Side-chain changes in an antibody against a HicA family toxin

A histidine on one of the target's strands was the most distinctive residue of the site, since both antibody chains met at its ring. The target was a type II toxin-antitoxin system HicA family toxin from Bacteroidaceae, and the binder was an antibody Fv. Every structure and binding effect described here was inferred by computation, and none was observed in an experiment.

Target sequence: MILIFVSLRRGSSVLHNFFVKLLKRKEAGVKYNELERLLKKAGCKLVDDGGRHPTWFSPKTGKHFQTSHHKSEEVKPGTLKSIKRDAGID

Starting antibody: VH: QVQLVQSGPEVKKPGASVKVSCKASGYTSTNPYISWVRQAPGQGLEWLGWIDLNSGSTNYAQKFQGRVTMTTDTSTSTASMELRSLRSDDTAVYYCARGYAFKGPGTSKPSPTFMSPWGQGTLVTVSS VL: DIQMTQSPVSLSASVGDRVTITCRASQSIRKKLNWYQQKPGRAPKLLIYYAHFLQTGGPSRFSGRGSETEFSLTISSLQPEDFATYYCQQGRSEPPTFGQGTKLEIK

Co-folded model of the target and the binder:
């Protein structure tokens, strides 16, 4: 099931929607590049990519938060939970 | 959506104090900051400081340190700004605005970013 | 304090014109530049944040560019409701500071 949803670059809108839905449900094993796709889909804006850490803004929550330039690195579960909350992702 | 409604215009003599209130309604944001900005007649915009509506924590522009006090009443979602020892050059429209804040991991205090929405403004006239 | 300088201080233009106004910071503010529109007797209204993001509900004819010290606001096809004063504001360092304004008038 996960392998089908990881192929979003080839997928239809149905496969894209399933991939986004699965990412929303994950509490571990999410890489920063995957998190960034979720953030963009949720309407978050990348407002500073040149600093020590990329800075995002959520219009939904009004909060700023940071991610990592290390896009392939796994997001620690506590950090992932905190970012989802600040972004307004359930 | 957030709306900010300010108290009515004031006329004061030099040396007096003025208190302008700003009530937030429709407030659903987790970003509780209210900035105060003034605009003298025919002039640009000048930031006085901001207050966290939830905690009452304040940060004042250095120019106004010692003359300004900002307070909050969380039960009514109201921020107030008091400016003391008024001078004629304090004549201005005083705006409250919801300020968005950013606090980086290596910083001790939130930084102001942008402001939206704004209250309608309160004209304060200081004349002898 | 970071000084913000706008150019021009005033501008006359016709409906349908393409208009560009500029804002210079006295030191780098990265992309932490915001634009506000103010009509006479009204409060400023946020138009652009972080140099180029259009505020929700804002007209798509407005766009912002720039980084570091040089920024611009462009209106692609001027409408009657766009005649106003425009302010830039830096959000890099406290106190946040504003440009002196650019008054856009009907020709």
């Amino acid at each position: 099931m996960i392998l089908i949803f990881v192929s979003l670059r080839r997928g239809s809108s149905v496969l894209h929607n399933f991939f986004v839905k699965l990412l929303k449900r994950k509490e571990a094993g999410v890489k920063y590049n995957e998190l960034e796709r979720l953030l963009k889909k949720a309407g978050c804006k990348l407002v500073d990519d040149g600093g020590r850490h990329p800075t995002w803004f959520s219009p939904k929550t009004g909060k700023h938060f940071q991610t990592s330039h290390h896009k392939s690195e796994e997001v620690k579960p506590g950090t992932l939970k905190s970012i989802k909350r600040d972004a307004g992702i359930d | 959506q957030v709306q900010l409604v300010q108290s009515g215009p004031e006329v004061k003599k030099p040396g007096a104090s003025v208190k302008v209130s700003c009530k937030a309604s429709g407030y659903t944001s987790t970003n509780p900051y209210i900035s105060w900005v003034r605009q003298a007649p025919g002039q640009g915009l000048e930031w006085l400081g901001w207050i966290d509506l939830n905690s009452g924590s304040t940060n004042y522009a250095q120019k106004f340190q010692g003359r300004v006090t900002m307070t909050t009443d969380t039960s009514t979602s109201t921020a107030s700004m008091e400016l003391r020892s008024l001078r004629s050059d304090d004549t201005a429209v005083y705006y409250c605005a919801r300020g968005y804040a950013f606090k980086g991991p290596g910083t001790s205090k939130p930084s102001p970013t942008f402001m939206s929405p704004w209250g309608q403004g309160t004209l304060v006239t200081v004349s002898s | 304090d970071i000084q913000m300088t706008q150019s021009p201080v005033s501008l006359s233009a016709s409906v349908g014109d393409r208009v560009t106004i500029t804002c210079r910071a006295s030191q780098s503010i990265r992309k932490k530049l915001n634009w506000y529109q103010q009509k006479p007797g009204r409060a400023p209204k946020l138009l652009i944040y972080y140099a180029h993001f259009l505020q929700t509900g804002g007209p798509s004819r407005f766009s912002g560019r720039g980084s570091e010290t040089e920024f611009s606001l462009t209106i692609s096809s001027l409408q009657p409701e766009d005649f106003a004063t425009y302010y830039c504001q830096q959000g890099r360092s406290e106190p946040p500071t504003f440009g002196q304004g650019t008054k856009l008038e009907i020709k």

Numbering runs sequentially along each chain and follows no antibody convention. Binder residues are marked heavy-chain or light-chain, and all others belong to the target.

The histidine was His64. At the start, CDR-H3 lay across it and the nearby Thr55, Phe57 and Gln66, while CDR-H1 reached the backbone of Thr61 and Gly62. The light chain touched His64 and Phe57 and covered the stretch from Lys45 to Gly50. Each candidate was made from the incumbent, the best design so far, and compared with it.

The first candidate, light-chain Tyr50Phe, ranked lower than the starting design. This CDR-L2 tyrosine had packed against Val47 and His64 and formed a hydrogen bond with the histidine. Phenylalanine, the same ring without the hydroxyl, kept only Val47. The backbone of heavy-chain Ala101 also lost its bond to His64, although heavy-chain Thr30 gained contact with Lys63. The hydroxyl probably helped hold the histidine between the chains.

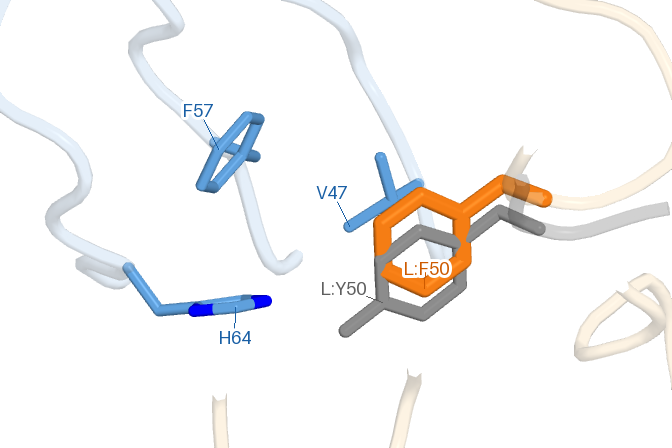
Light-chain Tyr50Phe with target Val47, Phe57 and His64; close-ups show the old side chain in gray, the new one in orange and target residues in blue. The close-ups each come from a single predicted structure, whose polar contacts are dashed; a bond that most other predictions lack is treated as absent in the text.

With light-chain Phe53Ser, also in CDR-L2, the modelled interaction got weaker. The phenyl ring had rested on both Lys45 and Val47, whereas serine reached only the lysine. Heavy-chain Thr30 again picked up Lys63. A small polar side chain was presumably a poor cover for the nonpolar valine.

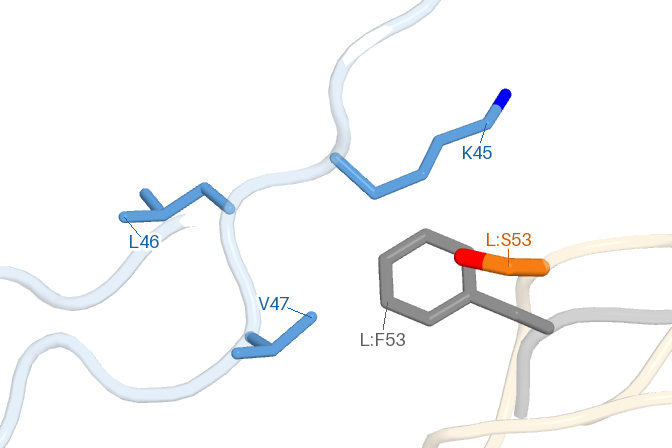
Light-chain Phe53Ser beside target Lys45, Leu46 and Val47.

Heavy-chain Phe114Ile ranked lower. The CDR-H3 phenylalanine had lain against Phe57, but isoleucine found no lasting contact. The surrounding interface shifted too: heavy-chain Thr30 and Ala101 lost their hydrogen bonds and heavy-chain Phe102 left Thr55, while new contacts formed with Pro59, His64 and Lys45. Hydrophobicity alone seemed insufficient without the ring's reach and flat shape.

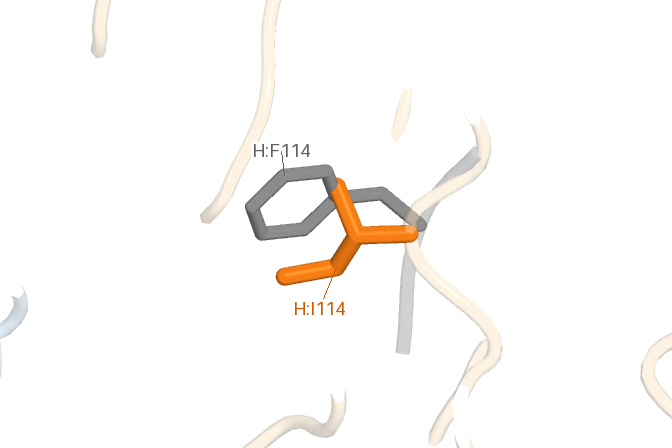
Heavy-chain Phe114Ile, with the old binder laid onto the new pose and no target residue near enough to draw.

Heavy-chain Asn31Gly/Tyr100Asn/Phe114Gln weakened the modelled interaction. In CDR-H1, glycine gave up the asparagine's hydrogen bond to the Gly62 backbone, and neighbouring heavy-chain Thr30 lost its bond to Thr61. In CDR-H3, asparagine still touched Phe57 and Gly62 as the tyrosine had, but glutamine only grazed Phe57. Removing aromatic rings around Phe57 was a plausible cost, though no single mutation could be blamed.

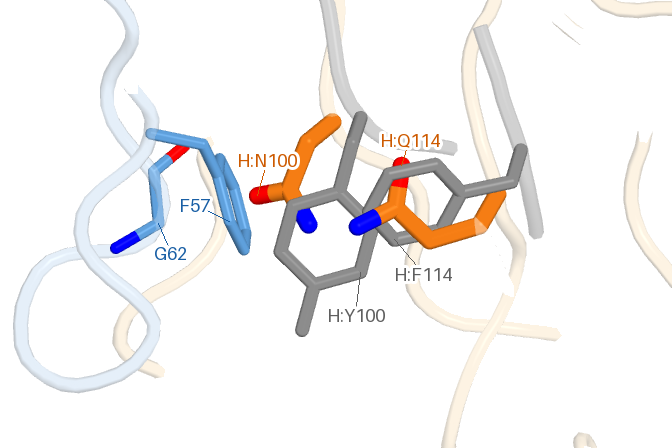
Heavy-chain Tyr100Asn and Phe114Gln near target Phe57 and Gly62.

Heavy-chain Asn31His left the ranking about level. Histidine, which can donate a hydrogen bond much as asparagine does, preserved the link to the Gly62 backbone and also packed against that residue. The extra contact brought no evident benefit, and the starting design remained the incumbent.

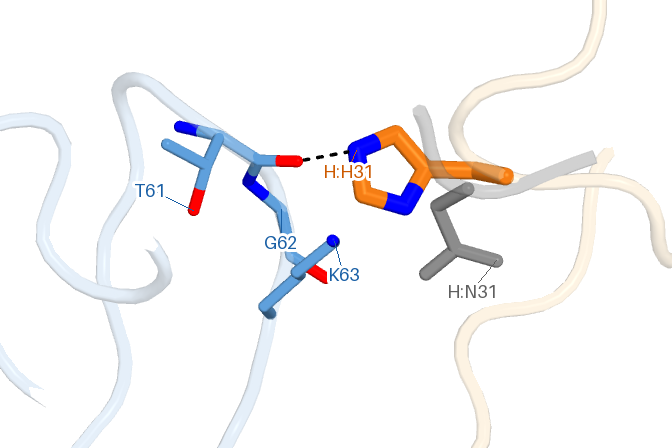
Heavy-chain Asn31His beside target Thr61, Gly62 and Lys63.

The candidate combining heavy-chain Asn31Tyr/Tyr100Ile with light-chain Tyr50Met ranked far lower. The original residues had engaged Gly62, Phe57, Val47 and His64, but the new complex could not be placed with confidence, so its contacts were unknown. Methionine lacks the hydroxyl that had bonded to His64, which may have contributed, but the mutations' effects could not be separated.

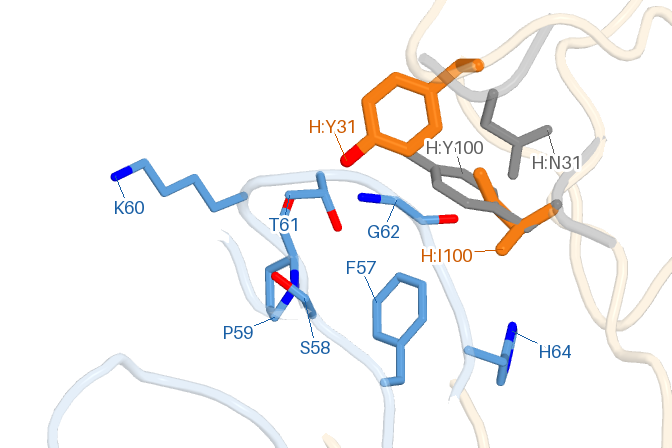
Heavy-chain Asn31Tyr and Tyr100Ile, laid onto the earlier design's pose, near target Phe57, Pro59, Gly62 and His64.

Light-chain Tyr49Ile made little difference to the modelled interaction and was not kept. This framework position, just before CDR-L2, packed against Phe57 with either side chain, and heavy-chain Thr30 gained contact with Lys63. Here an aliphatic group could apparently stand in for a ring, unlike at heavy-chain position 114.

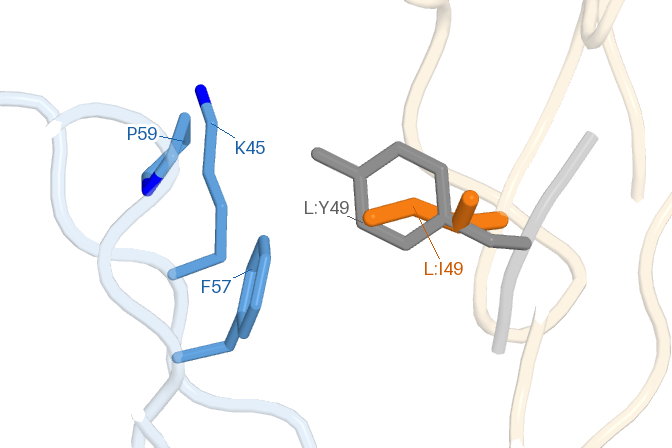
Light-chain Tyr49Ile with target Lys45, Phe57 and Pro59.

Heavy-chain Phe114Asp made the modelled interaction much weaker. No reliable pose emerged to compare with the original packing against Phe57. Aspartate is short, charged and costly to strip of water, so it was probably even less suited than isoleucine to a place beside that ring.

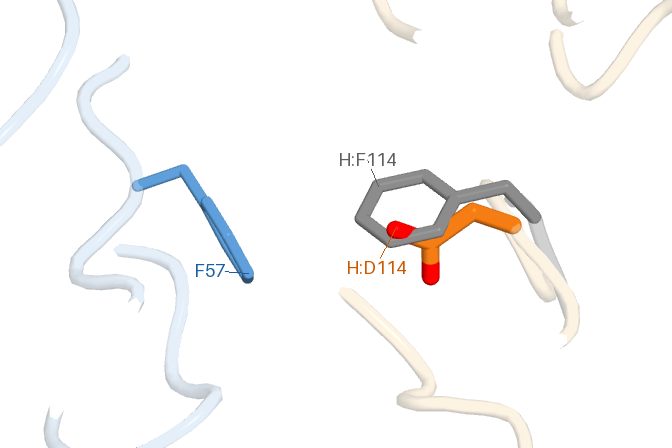
Heavy-chain Phe114Asp, laid onto the earlier design's pose, beside target Phe57.

Heavy-chain Pro105Arg ranked higher and became the incumbent. The CDR-H3 proline had simply rested against Gln66. Arginine reached His53 in a target loop and packed against it, while its backbone formed a hydrogen bond with Gln66. Proline has no backbone NH and restricts the chain's shape, so the gain may have come from freeing the backbone as well as from lengthening the side chain.

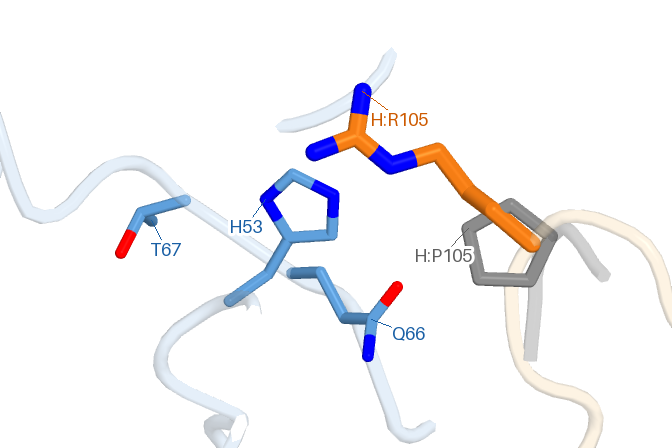
Heavy-chain Pro105Arg with target His53, Gln66 and Thr67.

On this new incumbent, light-chain Tyr49Gln gave a weaker modelled interaction. Glutamine made only glancing contact with Phe57, where tyrosine had packed. Taken with the earlier tolerance of isoleucine, this suggested that the position needed nonpolar bulk, whether aromatic or not.

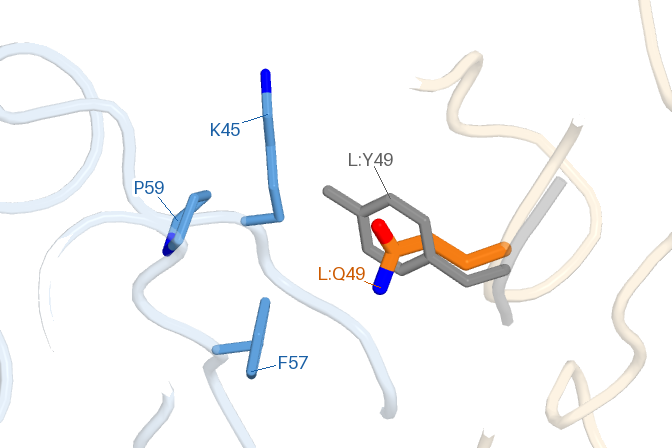
Light-chain Tyr49Gln with target Lys45, Phe57 and Pro59.

Heavy-chain Asn54Tyr/Gly104Pro together with light-chain Lys31Thr strengthened the modelled interaction, and all three were carried forward. In CDR-L1, the lysine had hardly touched Val47, whereas threonine formed a hydrogen bond to its backbone. Heavy-chain position 54, in CDR-H2, had no lasting target contact before or after, and heavy-chain position 104 continued merely to brush Gln66. Heavy-chain Thr30 lost its bond to Thr61. The threonine's bond was the most visible gain, but proline may also have stiffened CDR-H3, and the credit belonged to the combination.

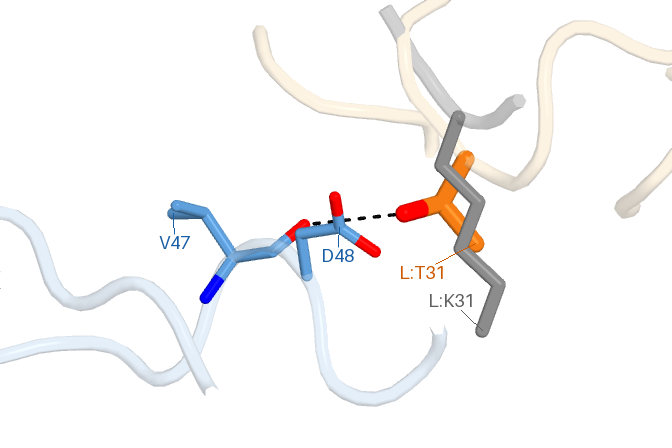
Light-chain Lys31Thr beside target Val47 and Asp48.

Light-chain Tyr50Phe, tried again in this background, ranked far lower. As before, phenylalanine kept Val47 but lost both the packing and the hydrogen bond with His64. Light-chain Lys32 also stopped packing against Asp48. Heavy-chain Thr30 regained Thr61 and heavy-chain Thr113 met His64, evidently without compensating. The repeated loss strengthened the inference that the tyrosine's hydroxyl mattered.

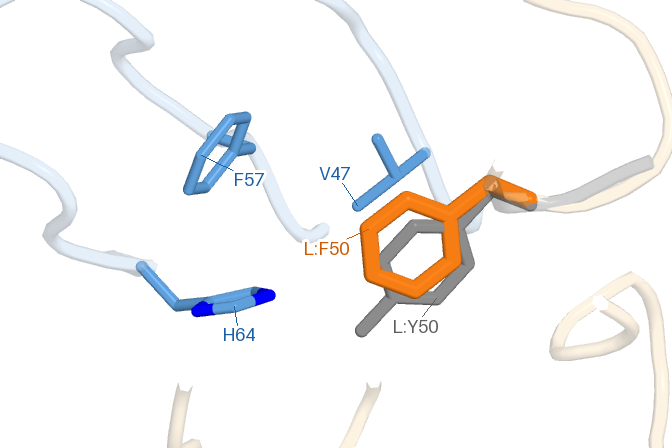
Light-chain Tyr50Phe with target Val47, Phe57 and His64.

After light-chain Thr31Arg, the modelled interaction was essentially unchanged, and threonine stayed. Arginine exchanged the hydrogen bond to the Val47 backbone for one to the backbone of Leu46. Very different side chains thus seemed acceptable here when they could reach the main chain of this strand.

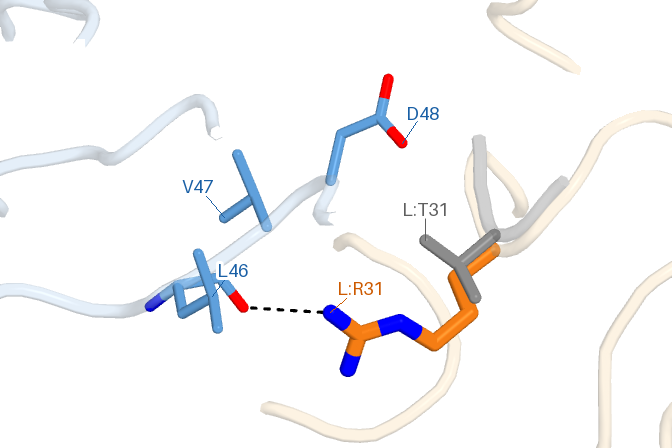
Light-chain Thr31Arg beside target Leu46, Val47 and Asp48.

Heavy-chain Tyr100Trp/Phe102Ile/Pro104Met ranked far below the incumbent. Tryptophan kept the tyrosine's contact with Phe57 and added Gly62, and methionine skimmed Gln66 as proline had. At position 102, however, phenylalanine had spanned Thr55, His64 and Gln66, while isoleucine held only His64. Heavy-chain Arg105 lost its backbone bond to Gln66, and light-chain Arg30 and Lys32 lost packing against Gly50 and Asp48, respectively. The missing ring was a likely contributor, but the changes may have unsettled CDR-H3 jointly.

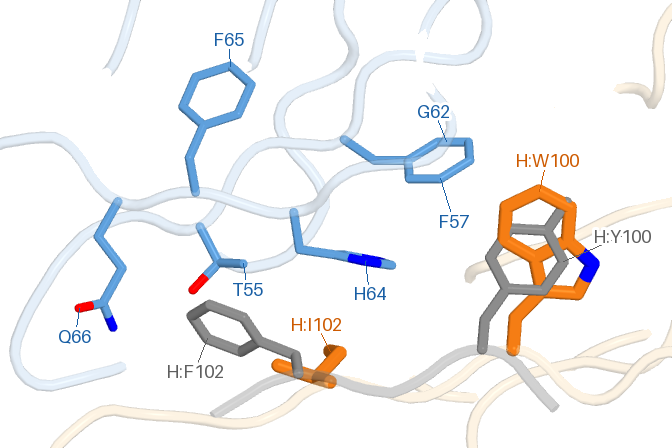
Heavy-chain Phe102Ile and Tyr100Trp with target Thr55, Phe57, Gly62, His64 and Gln66.

With heavy-chain Tyr100Glu and light-chain Lys32Pro/Phe53Leu, the modelled interaction became much weaker. Glutamate abandoned Phe57 and only brushed Gly62 and His64. Proline removed the lysine's packing and salt bridge with Asp48, and nearby light-chain Arg30 no longer lay against Gly50. Leucine touched Lys45 alone, where the ring had also covered Leu46 and Val47. Each mutation gave up an interaction, so their shares of the loss remained uncertain.

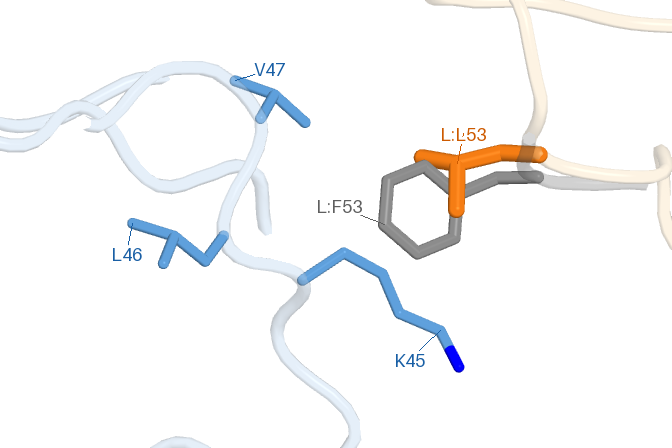
Light-chain Phe53Leu beside target Lys45, Leu46 and Val47.

Heavy-chain Ala101Pro ranked higher and replaced the incumbent. By then the alanine only grazed His64, and proline made no lasting target contact. Heavy-chain Thr113 came to pack against His64, while light-chain Tyr50 lost its packing there but kept its hydrogen bond. These contacts did not clearly explain the gain; proline may have steadied a favorable shape of CDR-H3.

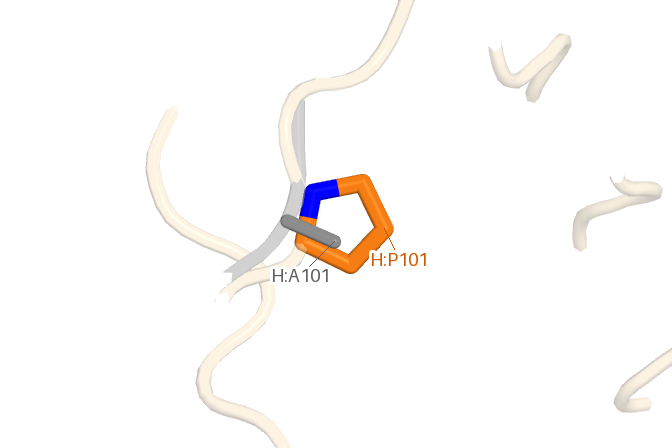
Heavy-chain Ala101Pro, with no target residue near enough to draw.

That candidate was the best overall. It carried heavy-chain Asn54Tyr/Ala101Pro/Gly104Pro/Pro105Arg and light-chain Lys31Thr, ranked far higher than the starting design and had a confidently predicted interface.

Final antibody: VH: QVQLVQSGPEVKKPGASVKVSCKASGYTSTNPYISWVRQAPGQGLEWLGWIDLYSGSTNYAQKFQGRVTMTTDTSTSTASMELRSLRSDDTAVYYCARGYPFKPRGTSKPSPTFMSPWGQGTLVTVSS VL: DIQMTQSPVSLSASVGDRVTITCRASQSIRTKLNWYQQKPGRAPKLLIYYAHFLQTGGPSRFSGRGSETEFSLTISSLQPEDFATYYCQQGRSEPPTFGQGTKLEIK

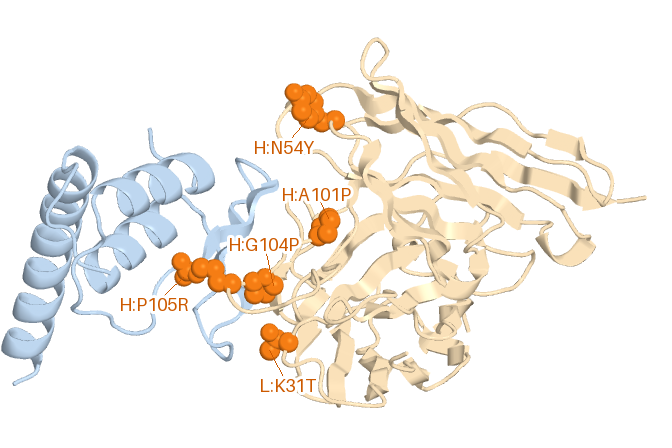
The whole final complex, with the target in pale blue, the binder in pale orange and side chains that differ from the start as orange spheres.

For this target, the predictions favored a hydrogen-bonding ring at His64 and nonpolar cover for Phe57 and Val47. That meant tyrosine at light-chain position 50, phenylalanine at heavy-chain 114 and light-chain 53, and either tyrosine or isoleucine at light-chain 49. Heavy-chain Tyr100 on Phe57 and Phe102 across Thr55, His64 and Gln66 also appeared worth keeping, although they were only changed in combinations.

Around that core, the predictions favored arginine at heavy-chain 105, which in the final design packed against His53 and formed hydrogen bonds with Gln66 and the Thr67 backbone. Proline was preferred to alanine at heavy-chain 101, and threonine or arginine served equally at light-chain 31 to bond with the target's backbone. Positively charged light-chain Arg30 and Lys32 paired with Asp48, though neither was tested alone. The changes to avoid, by these predictions, were removing the hydroxyl that met His64, shrinking the ring over Lys45 and Val47, and replacing the nonpolar packing against Phe57 with polar or acidic side chains.